# A nanobody against a TFAR19-related protein from Parvarchaeum

The target is a DNA-binding TFAR19-related protein from Parvarchaeum, or possibly one domain of it. Its site combines nonpolar helical surface with charged and polar neighbours in helices and loops.

Target sequence: MEYGTNDIESLEQKKQLQKMRQEVLTKFLTKEARERLGNIKYGHPELADEVENMLIQSALTGRLKTIIDDKKLKELLQAISQPKKEQKIKFEDK

Starting nanobody: QVQLQESGGGSVQAGGSLTLSCAASGYTISNAIMGWFRQAPGKENEGVAAIIAVIDLTTYADSVKGRFTISRDNAKDTVYLRMNSLKPEDTAIYYCASGHKFTLRPGDWDYWGQGTQVTVSS

The two are predicted to dock like this:
């Protein structure tokens, strides 16, 4: 019945990291942008993670100067999607 | 078809300033990550600055921080590099580039301009 103390501490560190990440994203994304990013996470989790990581890192270093609304998020997603010769991911549903 | 055209290069004395421009055509820079790179004689291509145009997010090589400023005009599809306090070591061919990763690694960039020469004399 001995679980490693390191497992409990690692879980708590993950919870604290996730809380900090969500606080940053809430500060720099509008509600509509957060909803779009959440929807993208179900279909394109790697893209969503890449955007989140970039935004969080930029915010923590003081380089993110603007709040990102839904239109800017769509353009950002297009900018960081890997180009294929004839296709890009589209996010225009309503 | 993406085309990038640099302009604004030239010769300047050390301590001087220059502003480079990069006009993009066939492309909307607000959907892009744009960057400036340079290659000095006998040296490898190195990243100078990059910008995510839609959100004005920028990054710089350590060697140019505080002296160079990358900026954009999304309506004109144009990216700029304002270079202040120029040094002889800044002498290079400067290239505009477009890509999909926010890095200064040249291998991560997809489209390149033809380059413009900057010469800084002491």
């Amino acid at each position: 019945m001995e679980y490693g103390t390191n497992d409990i501490e690692s879980l708590e560190q993950k919870k604290q990291l996730q809380k900090m990440r969500q606080e940053v994203l809430t500060k720099f994304l509008t509600k509509e942008a957060r909803e779009r990013l959440g929807n993208i996470k179900y279909g394109h989790p790697e893209l969503a993670d890449e955007v989140e990581n970039m935004l969080i890192q930029s915010a923590l270093t003081g380089r993110l100067k603007t709040i990102i609304d839904d239109k800017k998020l769509k353009e950002l997603l297009q900018a960081i999607s890997q180009p294929k010769k004839e296709q890009k991911i589209k996010f225009e549903d309503k | 078809q993406v085309q990038l055209q640099e302009s604004g290069g030239g010769s300047v004395q050390a301590g001087g300033s220059l502003t480079l421009s990069c006009a993009a055509s066939g492309y909307t820079i607000s959907n892009a990550i744009m960057g400036w790179f340079r290659q000095a004689p006998g040296k490898e291509n190195e990243g100078v600055a990059a910008i995510i145009a839609v959100i004005d997010l920028t990054t710089y090589a350590d060697s140019v921080k505080g002296r160079f400023t990358i900026s954009r005009d999304n309506a004109k599809d144009t990216v700029y590099l304002r270079m202040n306090s120029l040094k002889p070591e800044d002498t290079a061919i400067y290239y505009c580039a477009s890509g999909h990763k926010f890095t200064l690694r040249p291998g991560d960039w997809d489209y390149w301009g033809q380059g413009t020469q900057v010469t800084v004399s002491s």

Residues are numbered sequentially along each chain, not by an antibody scheme. All structures and binding changes here are computed from modelled interfaces, not measured.

Initially, the nanobody's second binding loop, CDR2, supplies most contacts. Ile52 rests on target Met54 and Leu76; Val54 on target Lys72, Glu75 and Leu76; Ile55 on target Ile68 and Lys72; and Leu57 on target Met54, Ser58 and Arg63. In CDR3, His100 meets target Ile80, Gln82 and Pro83. Every mutation is made in the nanobody, and each variant is compared with the template, the best design so far.

## 1. Positions 30, 57 and 59

With serine 30 to tryptophan, leucine 57 to phenylalanine and threonine 59 to valine, computed binding goes down sharply. No reliable pose emerges. Ser30 and Thr59 only graze the target, whereas Leu57 lies against target Met54, Ser58 and Arg63, where a rigid ring may fit poorly.

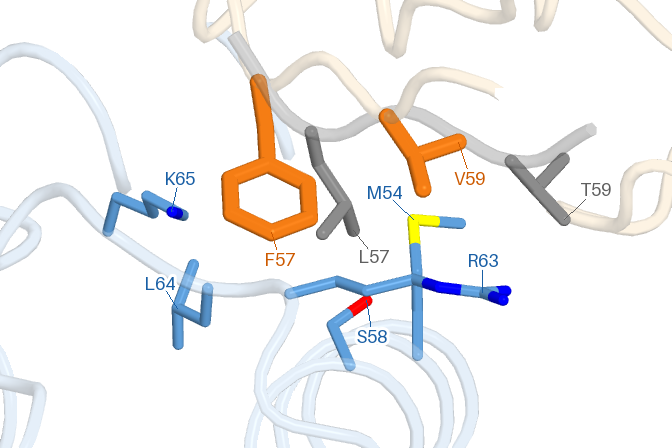
Leucine 57 to phenylalanine and threonine 59 to valine near target Met54, Ser58 and Arg63, with old side chains gray, new ones orange and target residues blue. Dashes in these pictures mark polar contacts in a single prediction; some don't hold up in repeat predictions, and the text doesn't count them.

## 2. Positions 31 and 54

Asparagine 31 to tyrosine with valine 54 to aspartate greatly underperforms in silico. The model cannot place this variant confidently. Asn31 is peripheral, but aspartate at 54 would bring negative charge against target Glu75 and nonpolar Leu76, a plausible penalty.

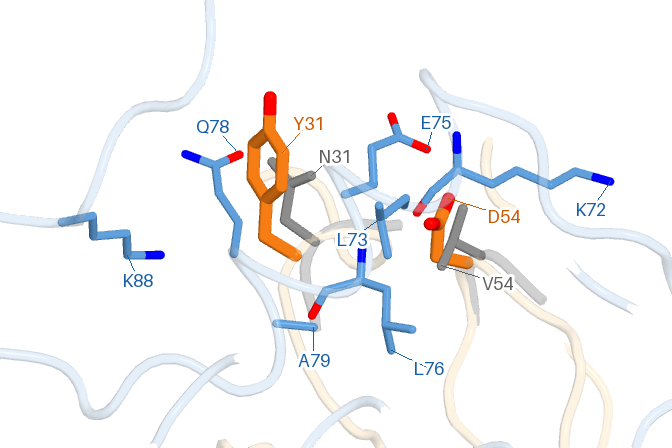
Valine 54 to aspartate and asparagine 31 to tyrosine, overlaid on the template pose near target Lys72, Glu75 and Leu76.

## 3. Positions 29, 30 and 58

Combining isoleucine 29 to tyrosine, serine 30 to lysine and threonine 58 to glutamine makes computed binding go up. Ile29 has no stable contact, while Tyr29 lies against target Gln78, Ala79 and Gln82. Lys30 loses serine's faint contact, position 58 still brushes target Arg63, and nanobody His100 gains target Lys84. The ring's added coverage is the likeliest benefit, though it is not tested alone. This variant becomes the template.

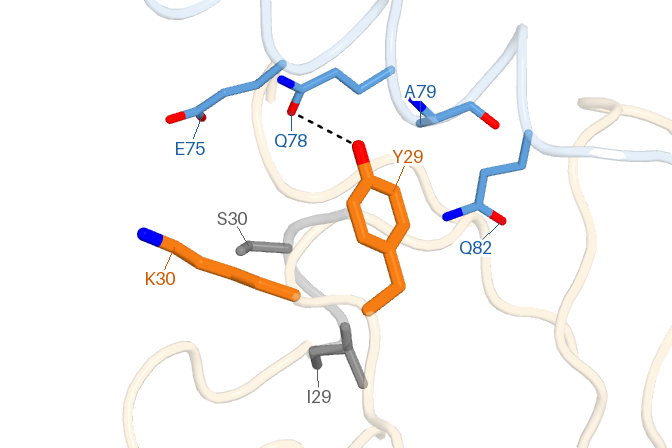
Isoleucine 29 to tyrosine and serine 30 to lysine near target Gln78, Ala79 and Gln82, with the earlier binder overlaid.

## 4. Positions 54 and 110

Valine 54 to phenylalanine plus aspartate 110 to leucine is expected to give a much weaker binder. Its pose is uncertain. Asp110 has no steady contact to lose, so suspicion falls on crowding where Val54 meets target Lys72 and Glu75.

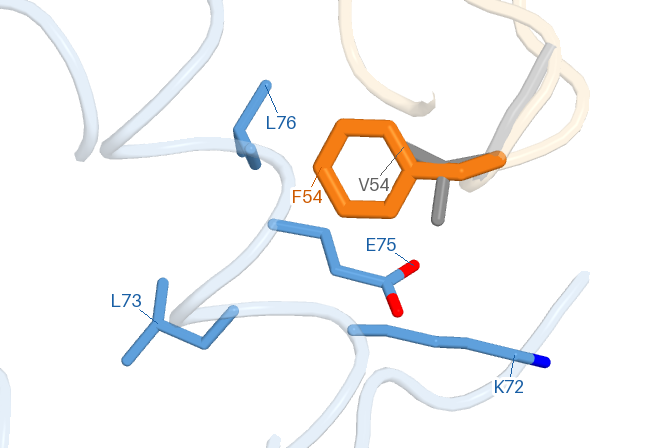
Valine 54 to phenylalanine, overlaid on the template pose near target Lys72, Glu75 and Leu76.

## 5. Positions 28 and 100

The variant carrying threonine 28 to tyrosine and histidine 100 to arginine outperforms in silico. Neither residue at 28 engages the target steadily. Arg100 keeps histidine's contacts with target Ile80 and Lys84 and adds Gln82, perhaps through its longer reach. This comes despite nanobody Ile55 leaving target Leu76 and nanobody Lys65 nearing the like-charged target Arg63. Both mutations enter the template.

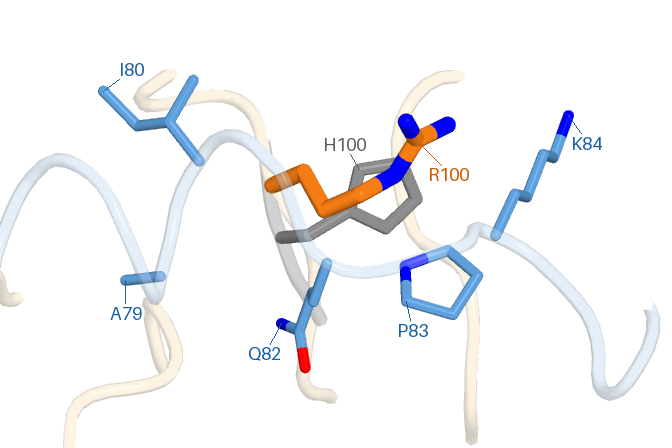
Histidine 100 to arginine beside target Ile80, Gln82 and Lys84.

## 6. Positions 101 and 110

After lysine 101 to glycine and aspartate 110 to threonine, computed binding goes down steeply. No dependable pose remains. Lys101 and Asp110 barely reach target Glu50 and Lys84, respectively, so direct contacts explain little. Lost charge complementarity or a looser CDR3 might contribute.

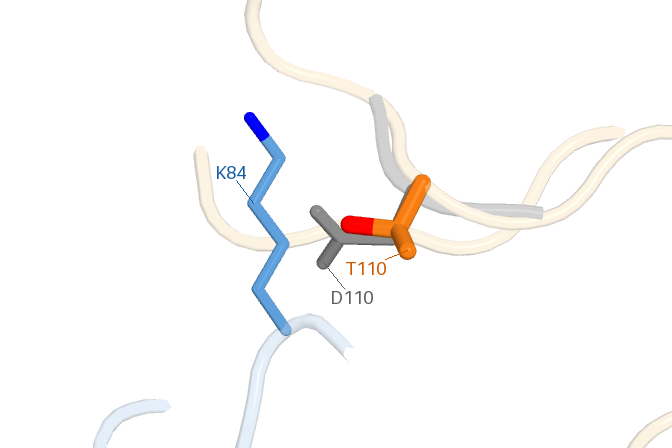
Aspartate 110 to threonine, overlaid on the template pose near target Lys84.

## 7. Positions 55 and 111

Isoleucine 55 to lysine with tyrosine 111 to glutamate yields a far weaker predicted binder. The nanobody docks differently: Lys55 only skims target Arg36, and Glu111 loses tyrosine's light touch on target Lys85. The original pairing of Ile55 with target Ile68 is hydrophobic and probably suits a charge poorly.

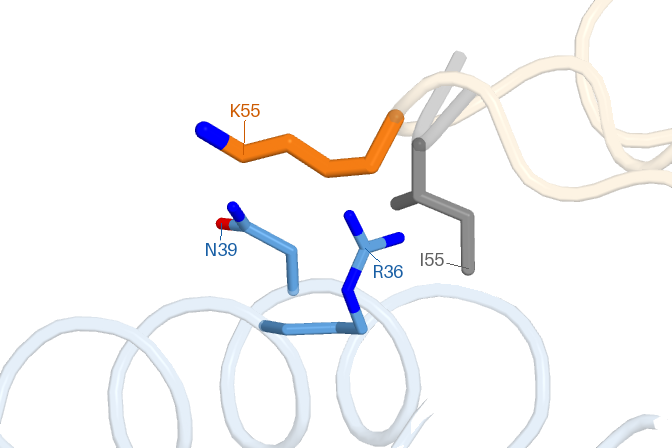
Isoleucine 55 to lysine near target Arg36 and Asn39, with the template overlaid on the new pose.

## 8. Positions 32 and 33

Computed binding goes up with alanine 32 to glycine and isoleucine 33 to proline. Both positions touch the target only lightly, before and after. However, nanobody Tyr27 now hydrogen-bonds to target Gln82 and lies against Gln82 and Lys85, while nanobody Arg100 gives up packing on target Gln82 and Lys84. Glycine permits unusual backbone angles and proline restricts them, so together they may reshape CDR1 to present Tyr27. The pair joins the template.

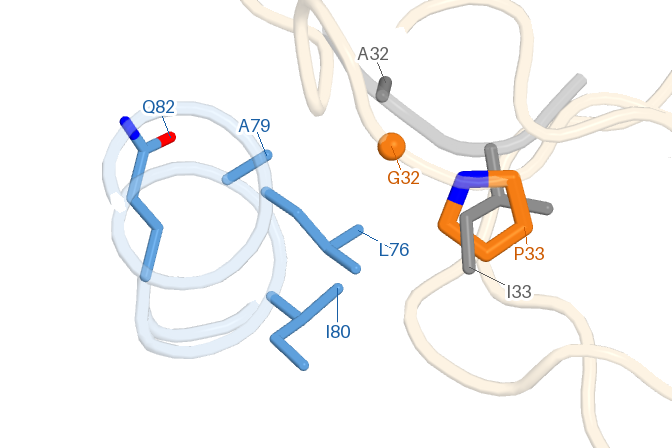
Alanine 32 to glycine and isoleucine 33 to proline near target Leu76, Ala79 and Ile80.

## 9. Positions 28 and 100

Tyrosine 28 to methionine together with arginine 100 to glutamate underperforms badly in silico. Tyr28 is marginal, but Arg100 covers target Ile80 and hydrogen-bonds to the Gln82 backbone. Glutamate cannot ordinarily donate such a bond, and in a different pose it bonds to target Gln57 instead.

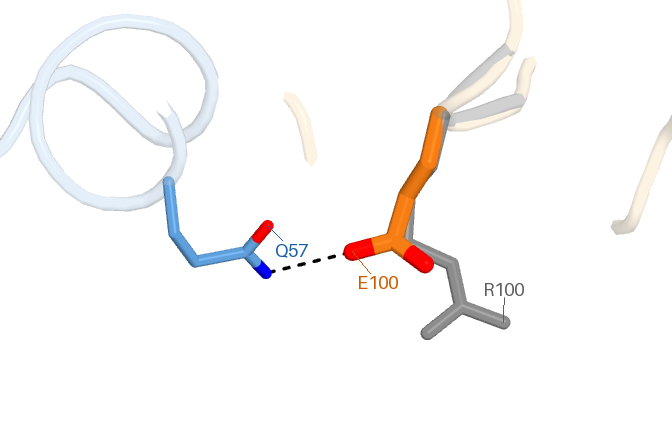
Arginine 100 to glutamate near target Gln57, with the template overlaid on the new pose.

## 10. Positions 27 and 56

With tyrosine 27 to phenylalanine and aspartate 56 to phenylalanine, the variant is expected to be a much weaker binder. It has no trustworthy pose. Tyr27 hydrogen-bonds to target Gln82 and the Pro83 backbone, so removing its hydroxyl could be costly. Asp56 merely grazes target Arg63 and Thr66, but its replacement may also matter.

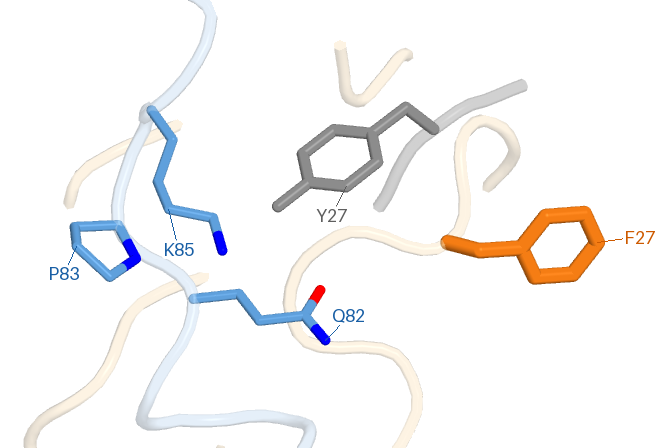
Tyrosine 27 to phenylalanine beside target Gln82, Pro83 and Lys85.

## 11. Positions 29 and 32

Tyrosine 29 to leucine and glycine 32 to aspartate send computed binding down markedly. Leu29 loses the ring's contacts with target Ala79 and Gln82, and Asp32 just brushes Ala79. The pose shifts, pressing nanobody Pro33 onto target Ile80 but pulling nanobody Tyr27 off target Gln82 and Lys85. These CDR1 contacts appear interdependent.

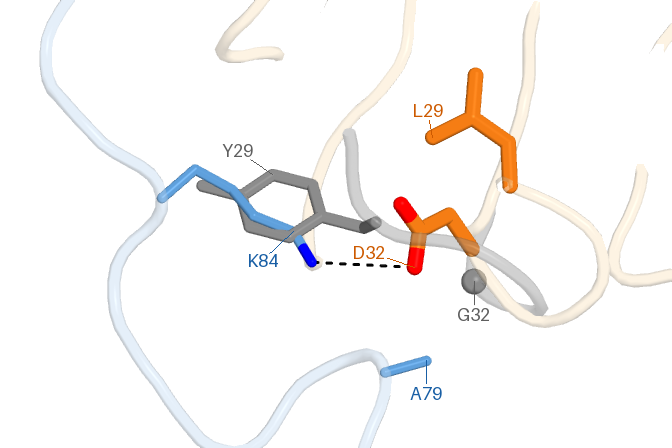
Tyrosine 29 to leucine and glycine 32 to aspartate near target Ala79 and Lys84, with the template overlaid.

## 12. Positions 31, 57 and 59

Asparagine 31 to tyrosine, leucine 57 to histidine and threonine 59 to tyrosine together underperform severely in silico. The model finds no convincing pose. In the template, Asn31 meets target Glu75, Leu57 meets target Ser58 and Arg63, and Thr59 hydrogen-bonds to Arg63. Three rings may overfill these occupied spaces.

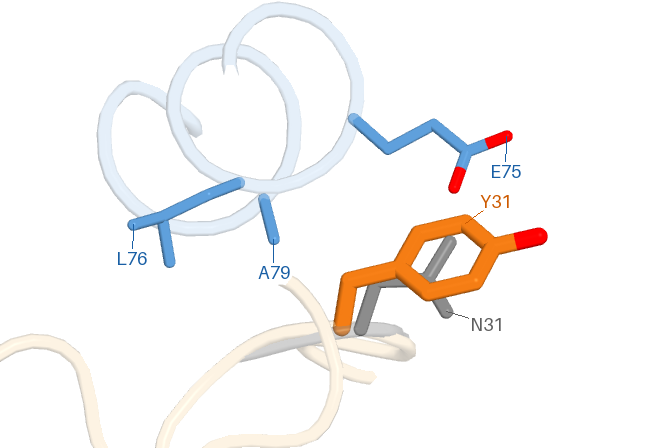
Asparagine 31 to tyrosine, overlaid on the template pose near target Glu75, Leu76 and Ala79.

## 13. Positions 27, 33 and 100

A far weaker binder is expected from tyrosine 27 to phenylalanine, proline 33 to alanine and arginine 100 to serine. The pose changes, leaving Phe27 and Ala33 without stable contacts and Ser100 skimming target Met20 and Leu60. Losing both side chains that hydrogen-bond around target Gln82 probably releases that end of the interface.

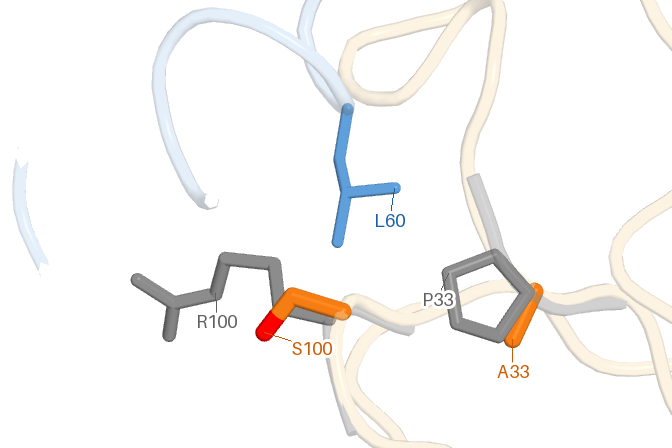
Arginine 100 to serine and proline 33 to alanine with target Leu60, the template overlaid on the new pose.

## 14. Positions 29 and 100

Computed binding goes down considerably when tyrosine 29 to isoleucine accompanies arginine 100 to histidine. Ile29 disengages, while His100 touches target Ile80 and Lys84 but lacks arginine's backbone bond. Nanobody Tyr27 and Tyr111 lose packing on target Lys85 and Lys84, respectively. A new salt bridge from nanobody Asp110 to target Lys84 apparently cannot compensate.

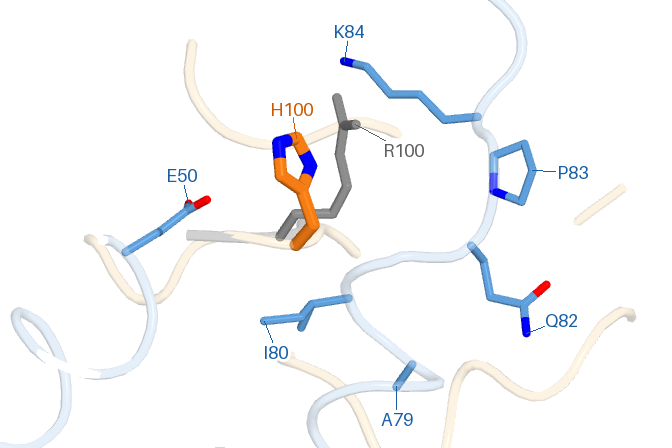
Arginine 100 to histidine beside target Ile80, Gln82 and Lys84.

## 15. Positions 27 and 100

The swap of tyrosine 27 to arginine and arginine 100 to tyrosine strongly underperforms in silico. Arg27 finds no steady partner, and Tyr100 only grazes target Ala79 and Ile80. Nanobody Tyr29 and Asp110 also lose their packing, although Ile55 regains target Leu76. Geometry seems to matter beyond the ability to donate hydrogen bonds.

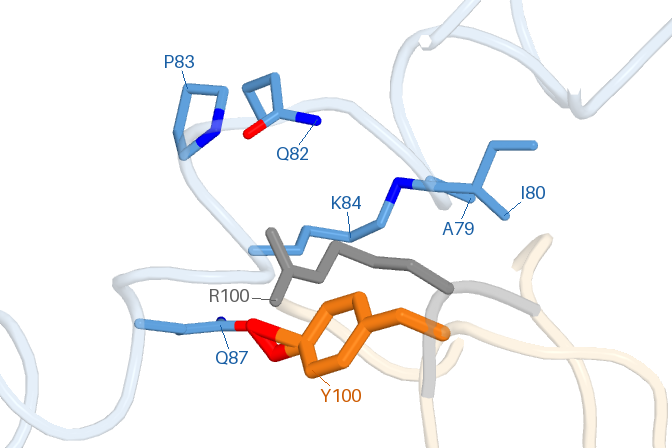
Arginine 100 to tyrosine near target Ala79, Ile80 and Gln82.

## 16. Positions 30, 100 and 110

With lysine 30 to arginine, arginine 100 to histidine and aspartate 110 to asparagine, computed binding goes down heavily. Arg30 makes no stable contact, His100 retains only target Ile80, and neutral Asn110 leaves target Lys84. Nanobody Tyr27 loses its bond to target Gln82, and nanobody Tyr29 leaves target Ala79, suggesting that CDR3 helps seat CDR1.

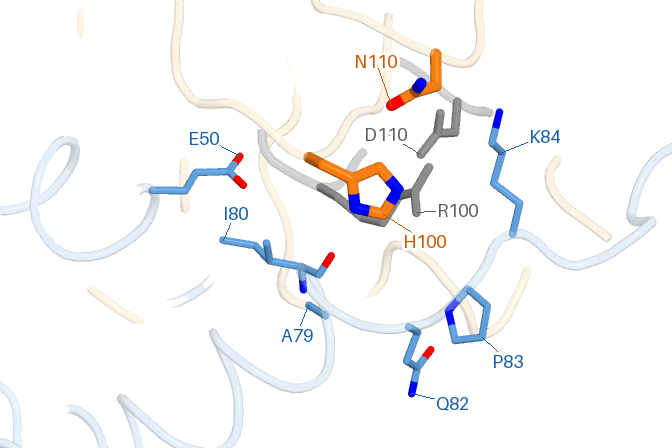
Arginine 100 to histidine and aspartate 110 to asparagine near target Ile80, Gln82 and Lys84.

## 17. Positions 27 and 30

Tyrosine 27 to phenylalanine paired with lysine 30 to asparagine is expected to make a substantially weaker binder. Neither new residue holds the target, and nanobody Tyr29 and Asp110 lose their packing too. Since Lys30 barely reaches target Ala79, the missing hydroxyl is the likelier cause.

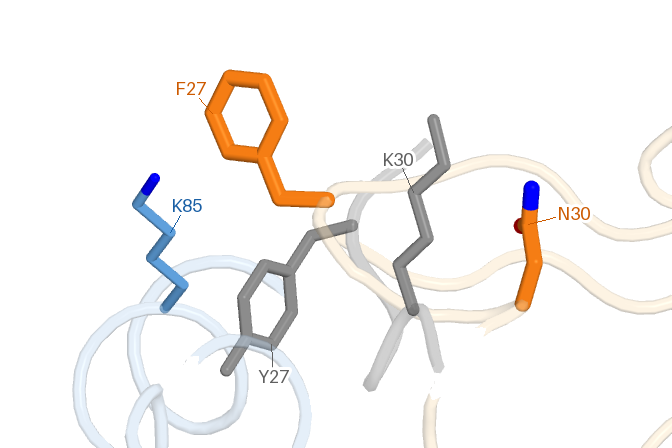
Tyrosine 27 to phenylalanine and lysine 30 to asparagine with target Lys85, the template overlaid on the new pose.

## 18. Positions 56 and 57

Aspartate 56 to proline with leucine 57 to tyrosine underperforms by a wide margin in silico. In a shifted pose, Pro56 engages target Ser58, Arg63 and Leu64, while Tyr57 trades leucine's partners for target Met54 and Gln57. Nanobody Asn31 and Ile55 also gain contacts, but Tyr27 leaves target Gln82 and Lys85. That loss may outweigh the gains.

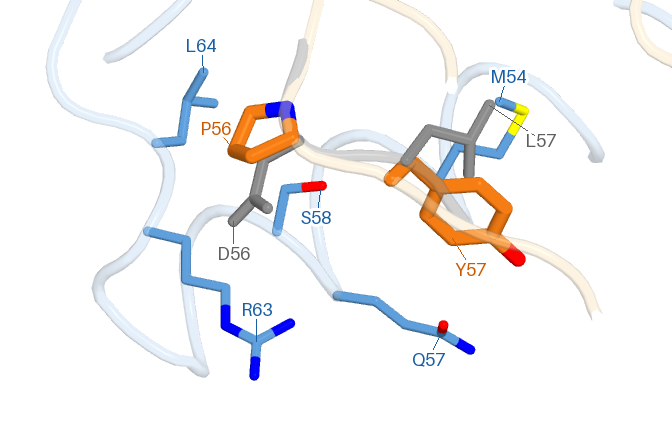
Leucine 57 to tyrosine and aspartate 56 to proline near target Met54, Ser58 and Arg63, with the template overlaid.

## 19. Positions 100 and 101

For arginine 100 to histidine and lysine 101 to arginine, computed binding goes down sharply. The pose is unresolved. Histidine may fall short of the target Gln82 backbone, and arginine, despite keeping the charge, may not reproduce Lys101's fit against target Glu50.

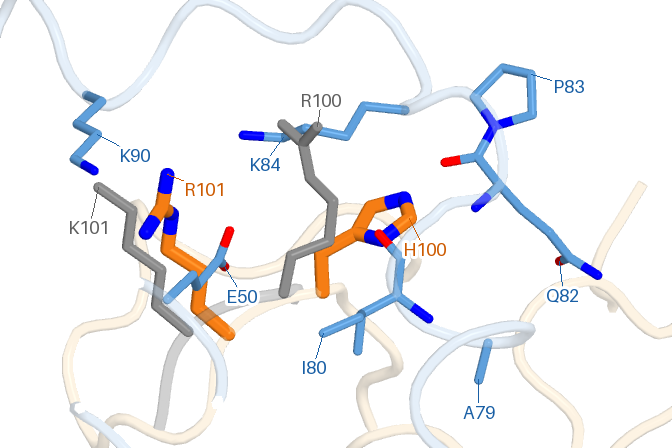
Arginine 100 to histidine and lysine 101 to arginine near target Glu50, Ile80 and Gln82.

## What the predictions favor

The best design is variant 8, carrying Tyr28, Tyr29, Lys30, Gly32, Pro33, Gln58 and Arg100. It is expected to be a far stronger binder than the start, with moderate confidence in its interface.

Final nanobody: QVQLQESGGGSVQAGGSLTLSCAASGYYYKNGPMGWFRQAPGKENEGVAAIIAVIDLQTYADSVKGRFTISRDNAKDTVYLRMNSLKPEDTAIYYCASGRKFTLRPGDWDYWGQGTQVTVSS

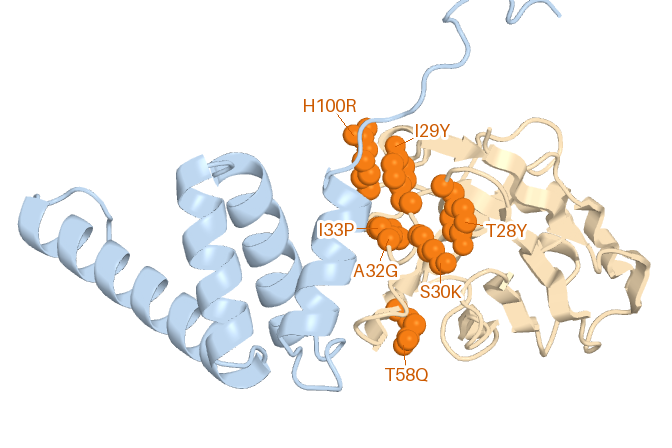
The final complex, with the target pale blue, the nanobody pale orange and mutated side chains as orange spheres.

Because mutations come in groups, individual preferences remain inferences. The predictions favor nonpolar CDR2 side chains of moderate size: Ile52 on target Met54 and Leu76, Val54 on target Lys72 and Glu75, Ile55 on target Ile68, and Leu57 beside target Ser58 and Arg63. Nanobody Thr59 adds a hydrogen bond to Arg63.

Around target Gln82, they favor side chains that cover surface and can hydrogen-bond: Tyr27, Tyr29 and Arg100, with Gly32 and Pro33 apparently shaping CDR1. Nanobody Lys101 and Asp110 face the oppositely charged target Glu50 and Lys84, while nanobody Phe102 covers target Met54 and nanobody Tyr111 bonds to the target Lys85 backbone.

The modelled results argue against charges at nanobody positions 54 and 55, rings at 31, 54 and 57, removing Tyr27's hydroxyl, shortening Tyr29 or Arg100, and gaining contacts elsewhere at the expense of those around target Gln82.